# Designing a minibinder for a nematode C-type lectin domain

The target is a C-type lectin domain-containing protein from Acrobeloides nanus, possibly just one domain of it.

Target sequence: MNGFYFLVISILPIAISQCPSTGRLGPDNHCYAAYNSTGPGMPLDWTNAARYCRKLNGDLASIHDGFVNSFLWDWSKDPTVGDIWIGLYCSTSQTNDTYAWIDKSAYDYKNWVQLQTNCDKFGNACAYMQSQDGKWTTYLMCTFDAKSFICKF

Starting 68-residue minibinder: MLRVRILSMELSYHEESKLWKIIIYLEFEFGDEVHRSHSSVRAKTRKGVIKEAEEHLERLKAHVEEVN

Here is the predicted structure of the unmutated complex.
């Protein structure tokens, strides 16, 4: 029976963010990561961006207050990022005639360029944040235009 | 029927990224509804970004025809 004690190096518990190295902790204590227009296989249309975030066990970012909106807007001001897909969408299959967050969180905060009250006449409309003012608008074809995007974890 | 028209285009050069950018301002019509949005393209050269914009608009026209 070996009676030798190995030197034990004490590892201090470090409270660290669960963000990946390219992510940032938001003011809501969620992790956010940007996928800009210059990355490999980027940029993506809204539909493929949503799938990308889901494969990483996140979703396209939902926004529930002005603090998170401003946090994402500051990120969008980076010229390699620019406009960003956010997780707000509408489709012709929705019977409630309203926009919804893809992560199924409440639609309780709005920052549209112009008031959006009904989406059934636009078909598959998908929202992006404008880097110029941090306000939201849509692109009517969710599988066409490619933009940078931010996942929320 | 979905229709799209180009309202204007804006060419700029961004020193920080050293990229040329074109913003394409669009208007979509669907029934009686009108909706405005934009796309953008970037390239390292002025000729390159113009070519990117032309190709983007050709793809947009084809895609709008496909969804109708």
């Amino acid at each position: 029976m070996n009676g030798f004690y190995f030197l034990v190096i004490s590892i201090l518990p470090i409270a660290i963010s669960q963000c990946p190295s390219t992510g940032r902790l938001g003011p809501d204590n969620h992790c956010y990561a940007a996928y800009n227009s210059t990355g490999p296989g980027m940029p993506l249309d809204w539909t493929n961006a949503a799938r990308y975030c889901r494969k990483l066990n996140g979703d396209l970012a939902s926004i529930h207050d002005g603090f998170v909106n401003s946090f994402l807007w500051d990120w969008s001001k980076d010229p390699t990022v620019g406009d960003i897909w956010i997780g707000l969408y509408c489709s012709t299959s929705q019977t409630n005639d309203t926009y919804a967050w893809i992560d199924k969180s409440a639609y309780d905060y709005k920052n549209w360029v112009q008031l959006q009250t009904n989406c059934d006449k636009f078909g598959n409309a998908c929202a992006y944040m404008q880097s110029q003012d941090g306000k939201w608008t849509t692109y009517l074809m969710c599988t066409f235009d490619a933009k940078s995007f931010i996942c929320k974890f | 029927m979905l229709r799209v028209r180009i309202l204007s285009m804006e060419l700029s050069y961004h020193e920080e990224s050293k990229l040329w950018k074109i913003i394409i301002y669009l208007e979509f019509e669907f029934g009686d509804e009108v909706h405005r949005s934009h796309s953008s393209v970037r390239a390292k050269t002025r000729k390159g970004v113009i070519k990117e914009a032309e190709e983007h608009l050709e793809r947009l026209k084809a895609h709008v025809e496909e969804v109708n």

The target's site combines a largely hydrophobic surface (F122, Y128, Y139, L140, M141 and F144) with the charged D83, K121, D145 and K147. Throughout, residues numbered up to 68 are the binder's, and higher numbers are the target's. All structures and outcomes are computed predictions, with nothing measured in a laboratory.

Each trial modifies the working design, the best so far, and is compared with it.

## Trial 1

Problem: Binder E33, on strand 3, touches target K121, and H56, on the helix, touches F144. Do E33F and H56F hurt predicted binding?

Solution: No, they help, and both carry forward. F33 reaches N118, K121, F122 and L140, while F56 stays against F144, although V64 loses M141. Phenylalanine probably covers these nonpolar patches better, but neither substitution is tested alone.

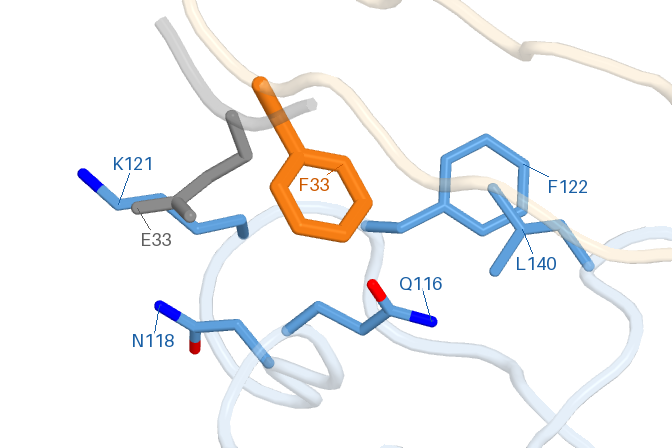
E33F near target N118, K121, F122 and L140, with the old side chain gray, the new one orange and target residues blue. In every panel, a dashed line is a polar contact in that particular model; the text follows the consensus of the predictions, so the two can differ.

## Trial 2

Problem: Binder F30 touches F122, H35 hydrogen-bonds to T138, H38 hydrogen-bonds to D83 and Y128, and H63 meets M141 and F144. Do F30Y, H35V, H38S and H63A improve predicted binding, or are they a liability?

Solution: They improve it and join the working design. Y30 adds D120, V35 keeps a contact with L140, and A63 retains both partners. S38 keeps only backbone hydrogen bonds to Y128 and K147. The lost histidine hydrogen bonds appear dispensable, perhaps because smaller side chains fit more easily.

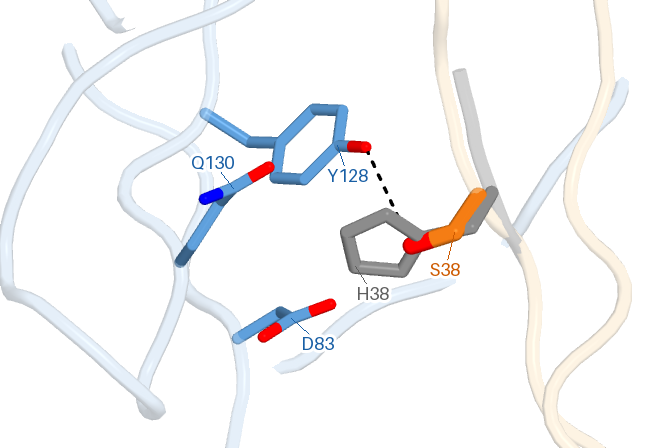
H38S beside target D83, Y128 and Q130.

## Trial 3

Problem: Binder F28, on strand 2, rests against Y139, L140 and M141, and the helix's L60 against F144. With F28Y and L60F, does predicted binding go down?

Solution: Yes, sharply, so neither is kept. Y28 hydrogen-bonds to N124, T138 and Y139 but leaves M141, while F60 adds L140. Binder L2, F33 and V35 each lose hydrophobic contact, suggesting that the extra bulk displaces neighbors.

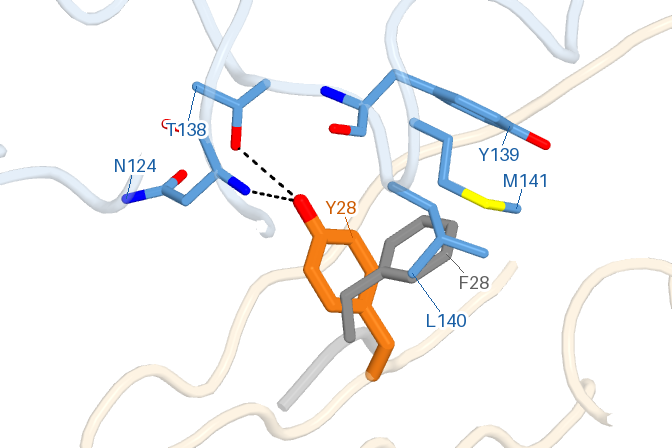
F28Y among target N124, T138, Y139, L140 and M141.

## Trial 4

Problem: Binder S39, on strand 4, hydrogen-bonds to Y139 and D145, and L60 touches F144. Do S39H and L60F harm modelled binding?

Solution: Yes, it suffers badly, and the working design stands. H39 bonds to D145 but not Y139, F60 adds M141, and F33 shifts off L140. The lost hydrogen bond or crowding at position 60 could be responsible.

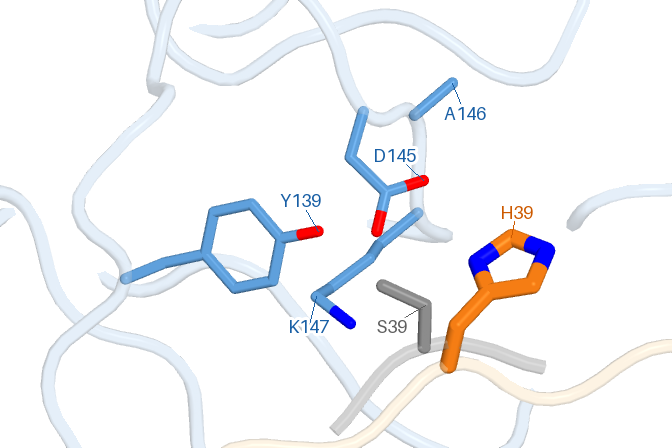
S39H near target Y139, D145 and K147.

## Trial 5

Problem: Binder E16 grazes P79 from a loop, F28 covers Y139 through M141, S39 bonds to Y139 and D145, and L60 meets F144. Are E16D, F28H, S39H and L60K a predicted improvement or a liability?

Solution: They are a serious liability and are discarded. No reliable bound arrangement emerges, so new contacts are unknown. Placing a charged lysine against F144 is one plausible cost.

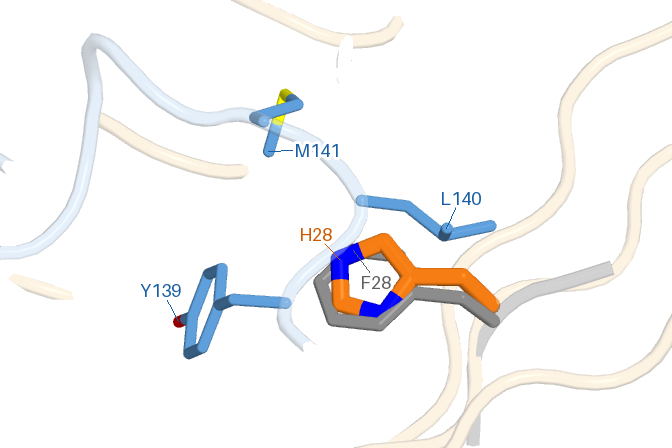
F28H overlaid on the working design's pose, near target Y139, L140 and M141.

## Trial 6

Problem: Binder S38 bonds through its backbone to Y128 and K147, while strand residues E29 and R42 make no lasting target contact. With E29I, S38F and R42W, does computed binding fall?

Solution: Yes, steeply, and the set is dropped. F38 keeps the backbone bonds and leans on D83 and Y128, while I29 and W42 remain uninvolved. The contacts do not explain the loss.

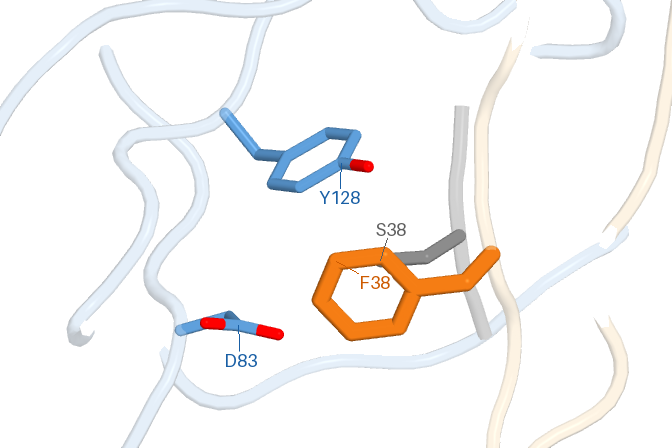
S38F beside target D83 and Y128.

## Trial 7

Problem: Binder E16 brushes P79, F33 meets C119, D120 and L140, V35 touches L140, and S38 makes its backbone bonds. Do E16D, F33N, V35N and S38H hurt predicted binding?

Solution: Yes, it suffers, and none is retained. D16 rests on P79, N35 hydrogen-bonds to T138, and H38 to D83 and Y128, but N33 only skims D120. The added polar bonds seemingly cannot replace the ring's packing.

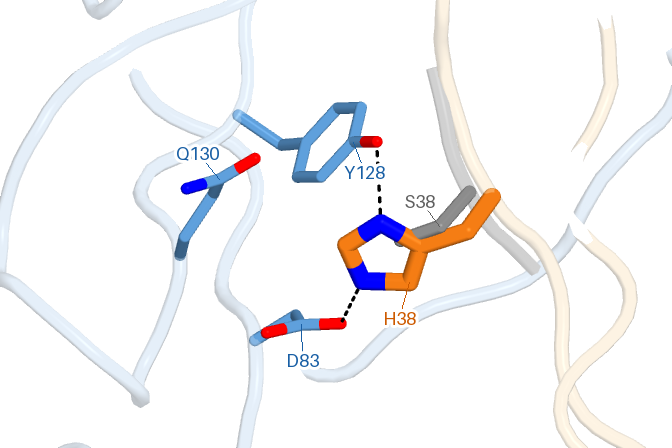
S38H near target D83, Y128 and Q130.

## Trial 8

Problem: Binder V35 touches L140, while loop residue S37 contacts Y139 and hydrogen-bonds to the T138 backbone. Do V35L and S37L improve modelled binding or undermine it?

Solution: They undermine it severely and are rejected. The binder cannot be placed with confidence. Space along this target strand may be too tight for leucine at one or both positions.

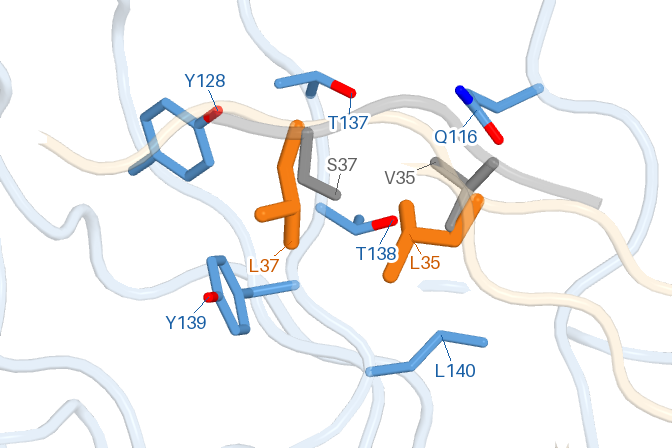
V35L and S37L overlaid on the working design's pose, near target T138, Y139 and L140.

## Trial 9

Problem: Binder Y30 touches D120 and F122, F33 meets C119, D120 and L140, and S38 bonds to Y128 and K147. If Y30F, F33E and S38H restore the starting residues, does predicted binding go down?

Solution: Yes, it drops, so the working design stays. F30 and E33 both touch K121 and F122, and H38 regains its side-chain hydrogen bonds. As in trial 7, losing F33's contact with L140 may matter, though both trials also contain S38H.

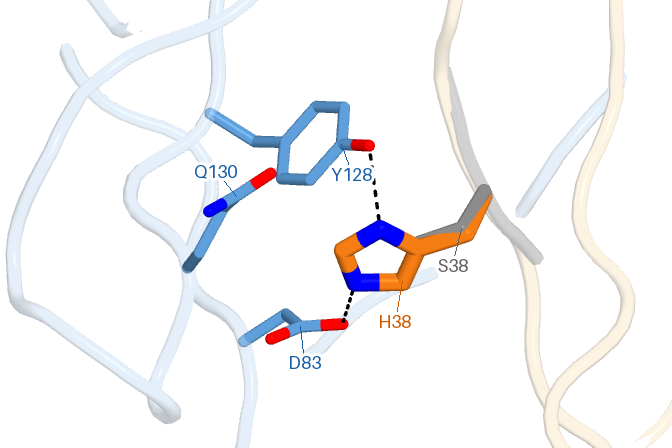
S38H with target D83, Y128 and Q130.

## Trial 10

Problem: Binder Y30 contacts D120 and F122, R42 has no regular target partner, and the helix's R59 lies against F144. Do Y30F, R42E and R59E damage computed binding?

Solution: Yes, heavily, and they are set aside. No dependable complex is predicted. Two arginine-to-glutamate substitutions make the binder more negative, which might repel target aspartates such as D145.

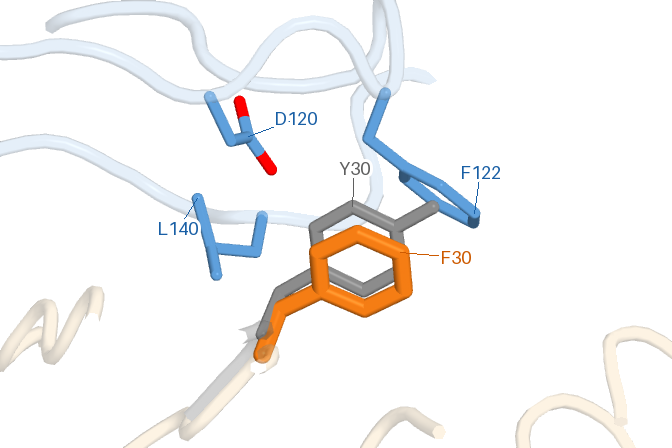
Y30F overlaid on the working design's pose, near target D120, F122 and L140.

## Trial 11

Problem: Binder F28 covers Y139 through M141, and R42 stays clear of the target. Backbone hydrogen bonds link R36 to T137, and S38 to Y128 and K147. Are F28I, R36N, S38I and R42A a predicted gain or a liability?

Solution: They are a major liability and are not adopted. The binder's placement becomes uncertain. Branched isoleucines may fit poorly, but there are no contacts to single out a cause.

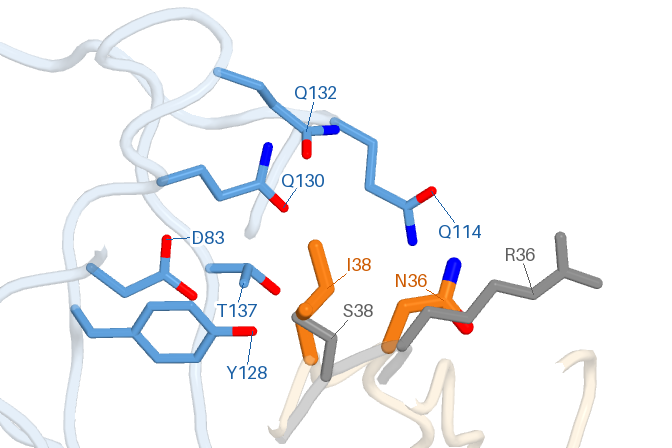
S38I and R36N overlaid on the working design's pose, near target D83, Y128 and T137.

## Trial 12

Problem: Binder F28 lies on Y139 through M141, S38 bonds to Y128 and K147, and S39 to Y139 and D145. With F28L, S38A and S39T, does expected binding decline?

Solution: Yes, greatly, leaving the working design unchanged. These modest substitutions yield no trustworthy bound structure. Leucine may cover less surface, or threonine's methyl group may disturb the hydrogen bonds at position 39.

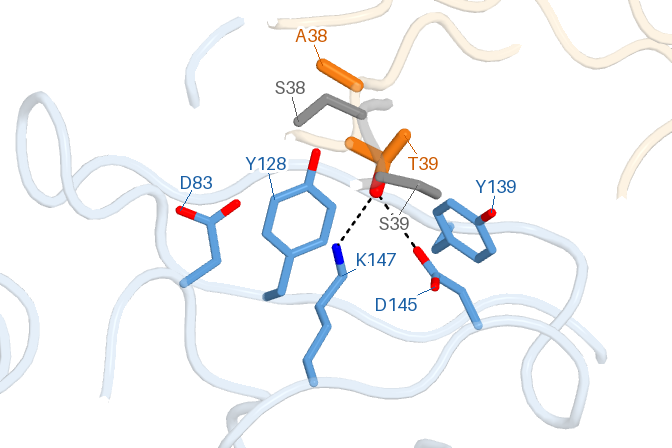
S38A and S39T near target Y128, Y139, D145 and K147.

## Trial 13

Problem: Binder F28 touches Y139 through M141, E29 lacks a stable target contact, and S37 meets Y139 and bonds to the T138 backbone. Do F28Q, E29S and S37P hurt predicted binding?

Solution: No, they help, and all carry forward. Q28 leaves M141 but keeps Y139 and L140, adding a hydrogen bond to the L140 backbone. P37 nestles against Y128 and Y139, and S29 grazes L140, while the bonds to T137 and T138 disappear. Glutamine may satisfy an exposed backbone group and proline may stiffen the loop, but their contributions cannot be separated.

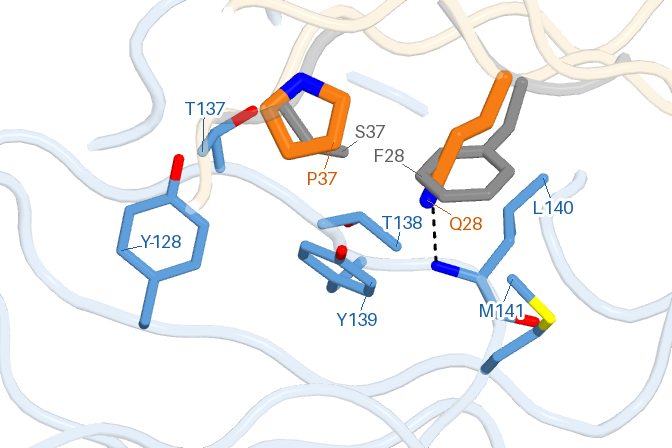
F28Q and S37P among target Y128, Y139, L140 and M141.

## Trial 14

Problem: Binder L26, on strand 2, touches Y139, loop residue D32 brushes K121, and F56 and L60 contact F144. Do L26D, D32G, F56V and L60H strengthen modelled binding or weaken it?

Solution: They weaken it drastically and are discarded. No convincing complex forms. Charged, smaller or more polar side chains probably strip hydrophobic cover from Y139 and F144, and could also destabilize the binder's fold.

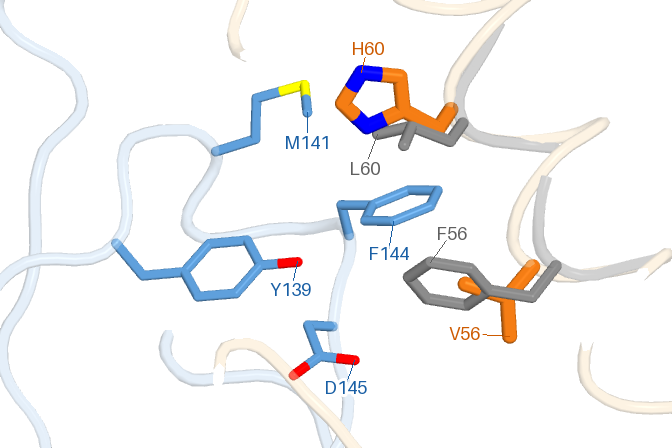
F56V and L60H overlaid on the working design's pose, near target Y139, M141 and F144.

## Trial 15

Problem: Binder Q28 bonds to the L140 backbone, Y30 touches K121 and F122, and F33 and V35 share T138 and L140. With Q28F, Y30D, F33E and V35R, does predicted binding go down?

Solution: Yes, it plunges, and the working design remains. F28 regains M141 without the hydrogen bond, D30 keeps only F122, R35 keeps only L140, and E33 disengages. The new charges likely suit this nonpolar patch poorly.

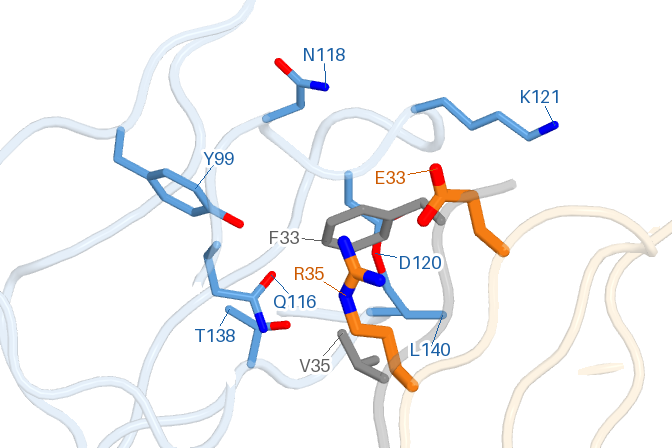
V35R and F33E near target N118, K121, T138 and L140.

## Trial 16

Problem: Binder L2 touches F122, L140 and M141, and F33 meets N118, C119, T138 and L140. V34 has no consistent target partner, and R59 rests on F144. Do L2A, F33A, V34M and R59K impair computed binding?

Solution: Yes, it suffers, and none is kept. A2 loses contact, A33 touches only F122, and M34 hardly reaches F122. K59 adds a hydrogen bond to the F144 backbone, apparently too little to offset the packing lost with the alanines.

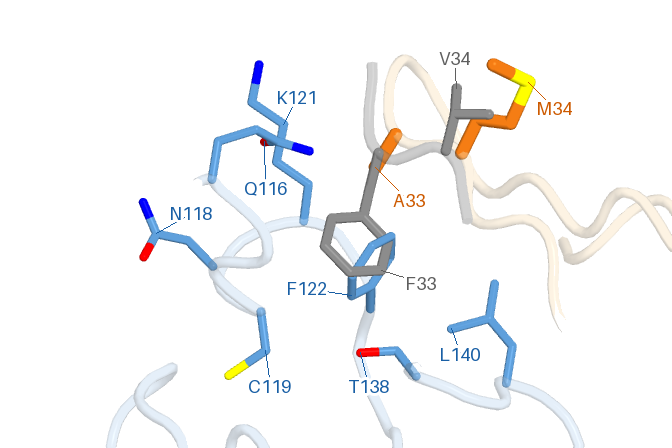
F33A and V34M near target N118, C119, F122 and L140.

## What this target wants

The best design comes from trial 13 and includes the substitutions of trials 1 and 2. Its interface is confidently modelled, and its predicted binding is far better than the starting design's.

Final sequence: MLRVRILSMELSYHEESKLWKIIIYLEQSYGDFVVRPSSSVRAKTRKGVIKEAEEFLERLKAAVEEVN

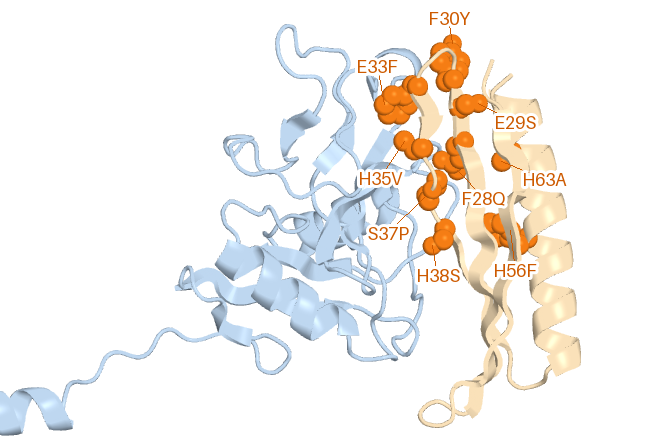
The whole final complex, with the target pale blue, the binder pale orange and side chains differing from the start as orange spheres.

The predictions favor hydrophobic cover over target F122, L140 and M141, supplied by binder L2, aromatic Y30 and F33, and compact V35, V64 and V67. Target F144 is enclosed by F56, R59, L60 and A63, while L26 and P37 meet Y139.

The favored polar contacts run from Q28 to the L140 backbone, from the S38 backbone to Y128 and K147, and from the small S39 to Y139 and D145. Extra hydrogen bonds alone do not assure a predicted gain.

The predictions argue against new charges facing the hydrophobic patches, trimming L2 or F33, replacing L60, and bulky side chains at positions 35 and 37 to 39. Because every trial combines substitutions, each positional preference remains an inference.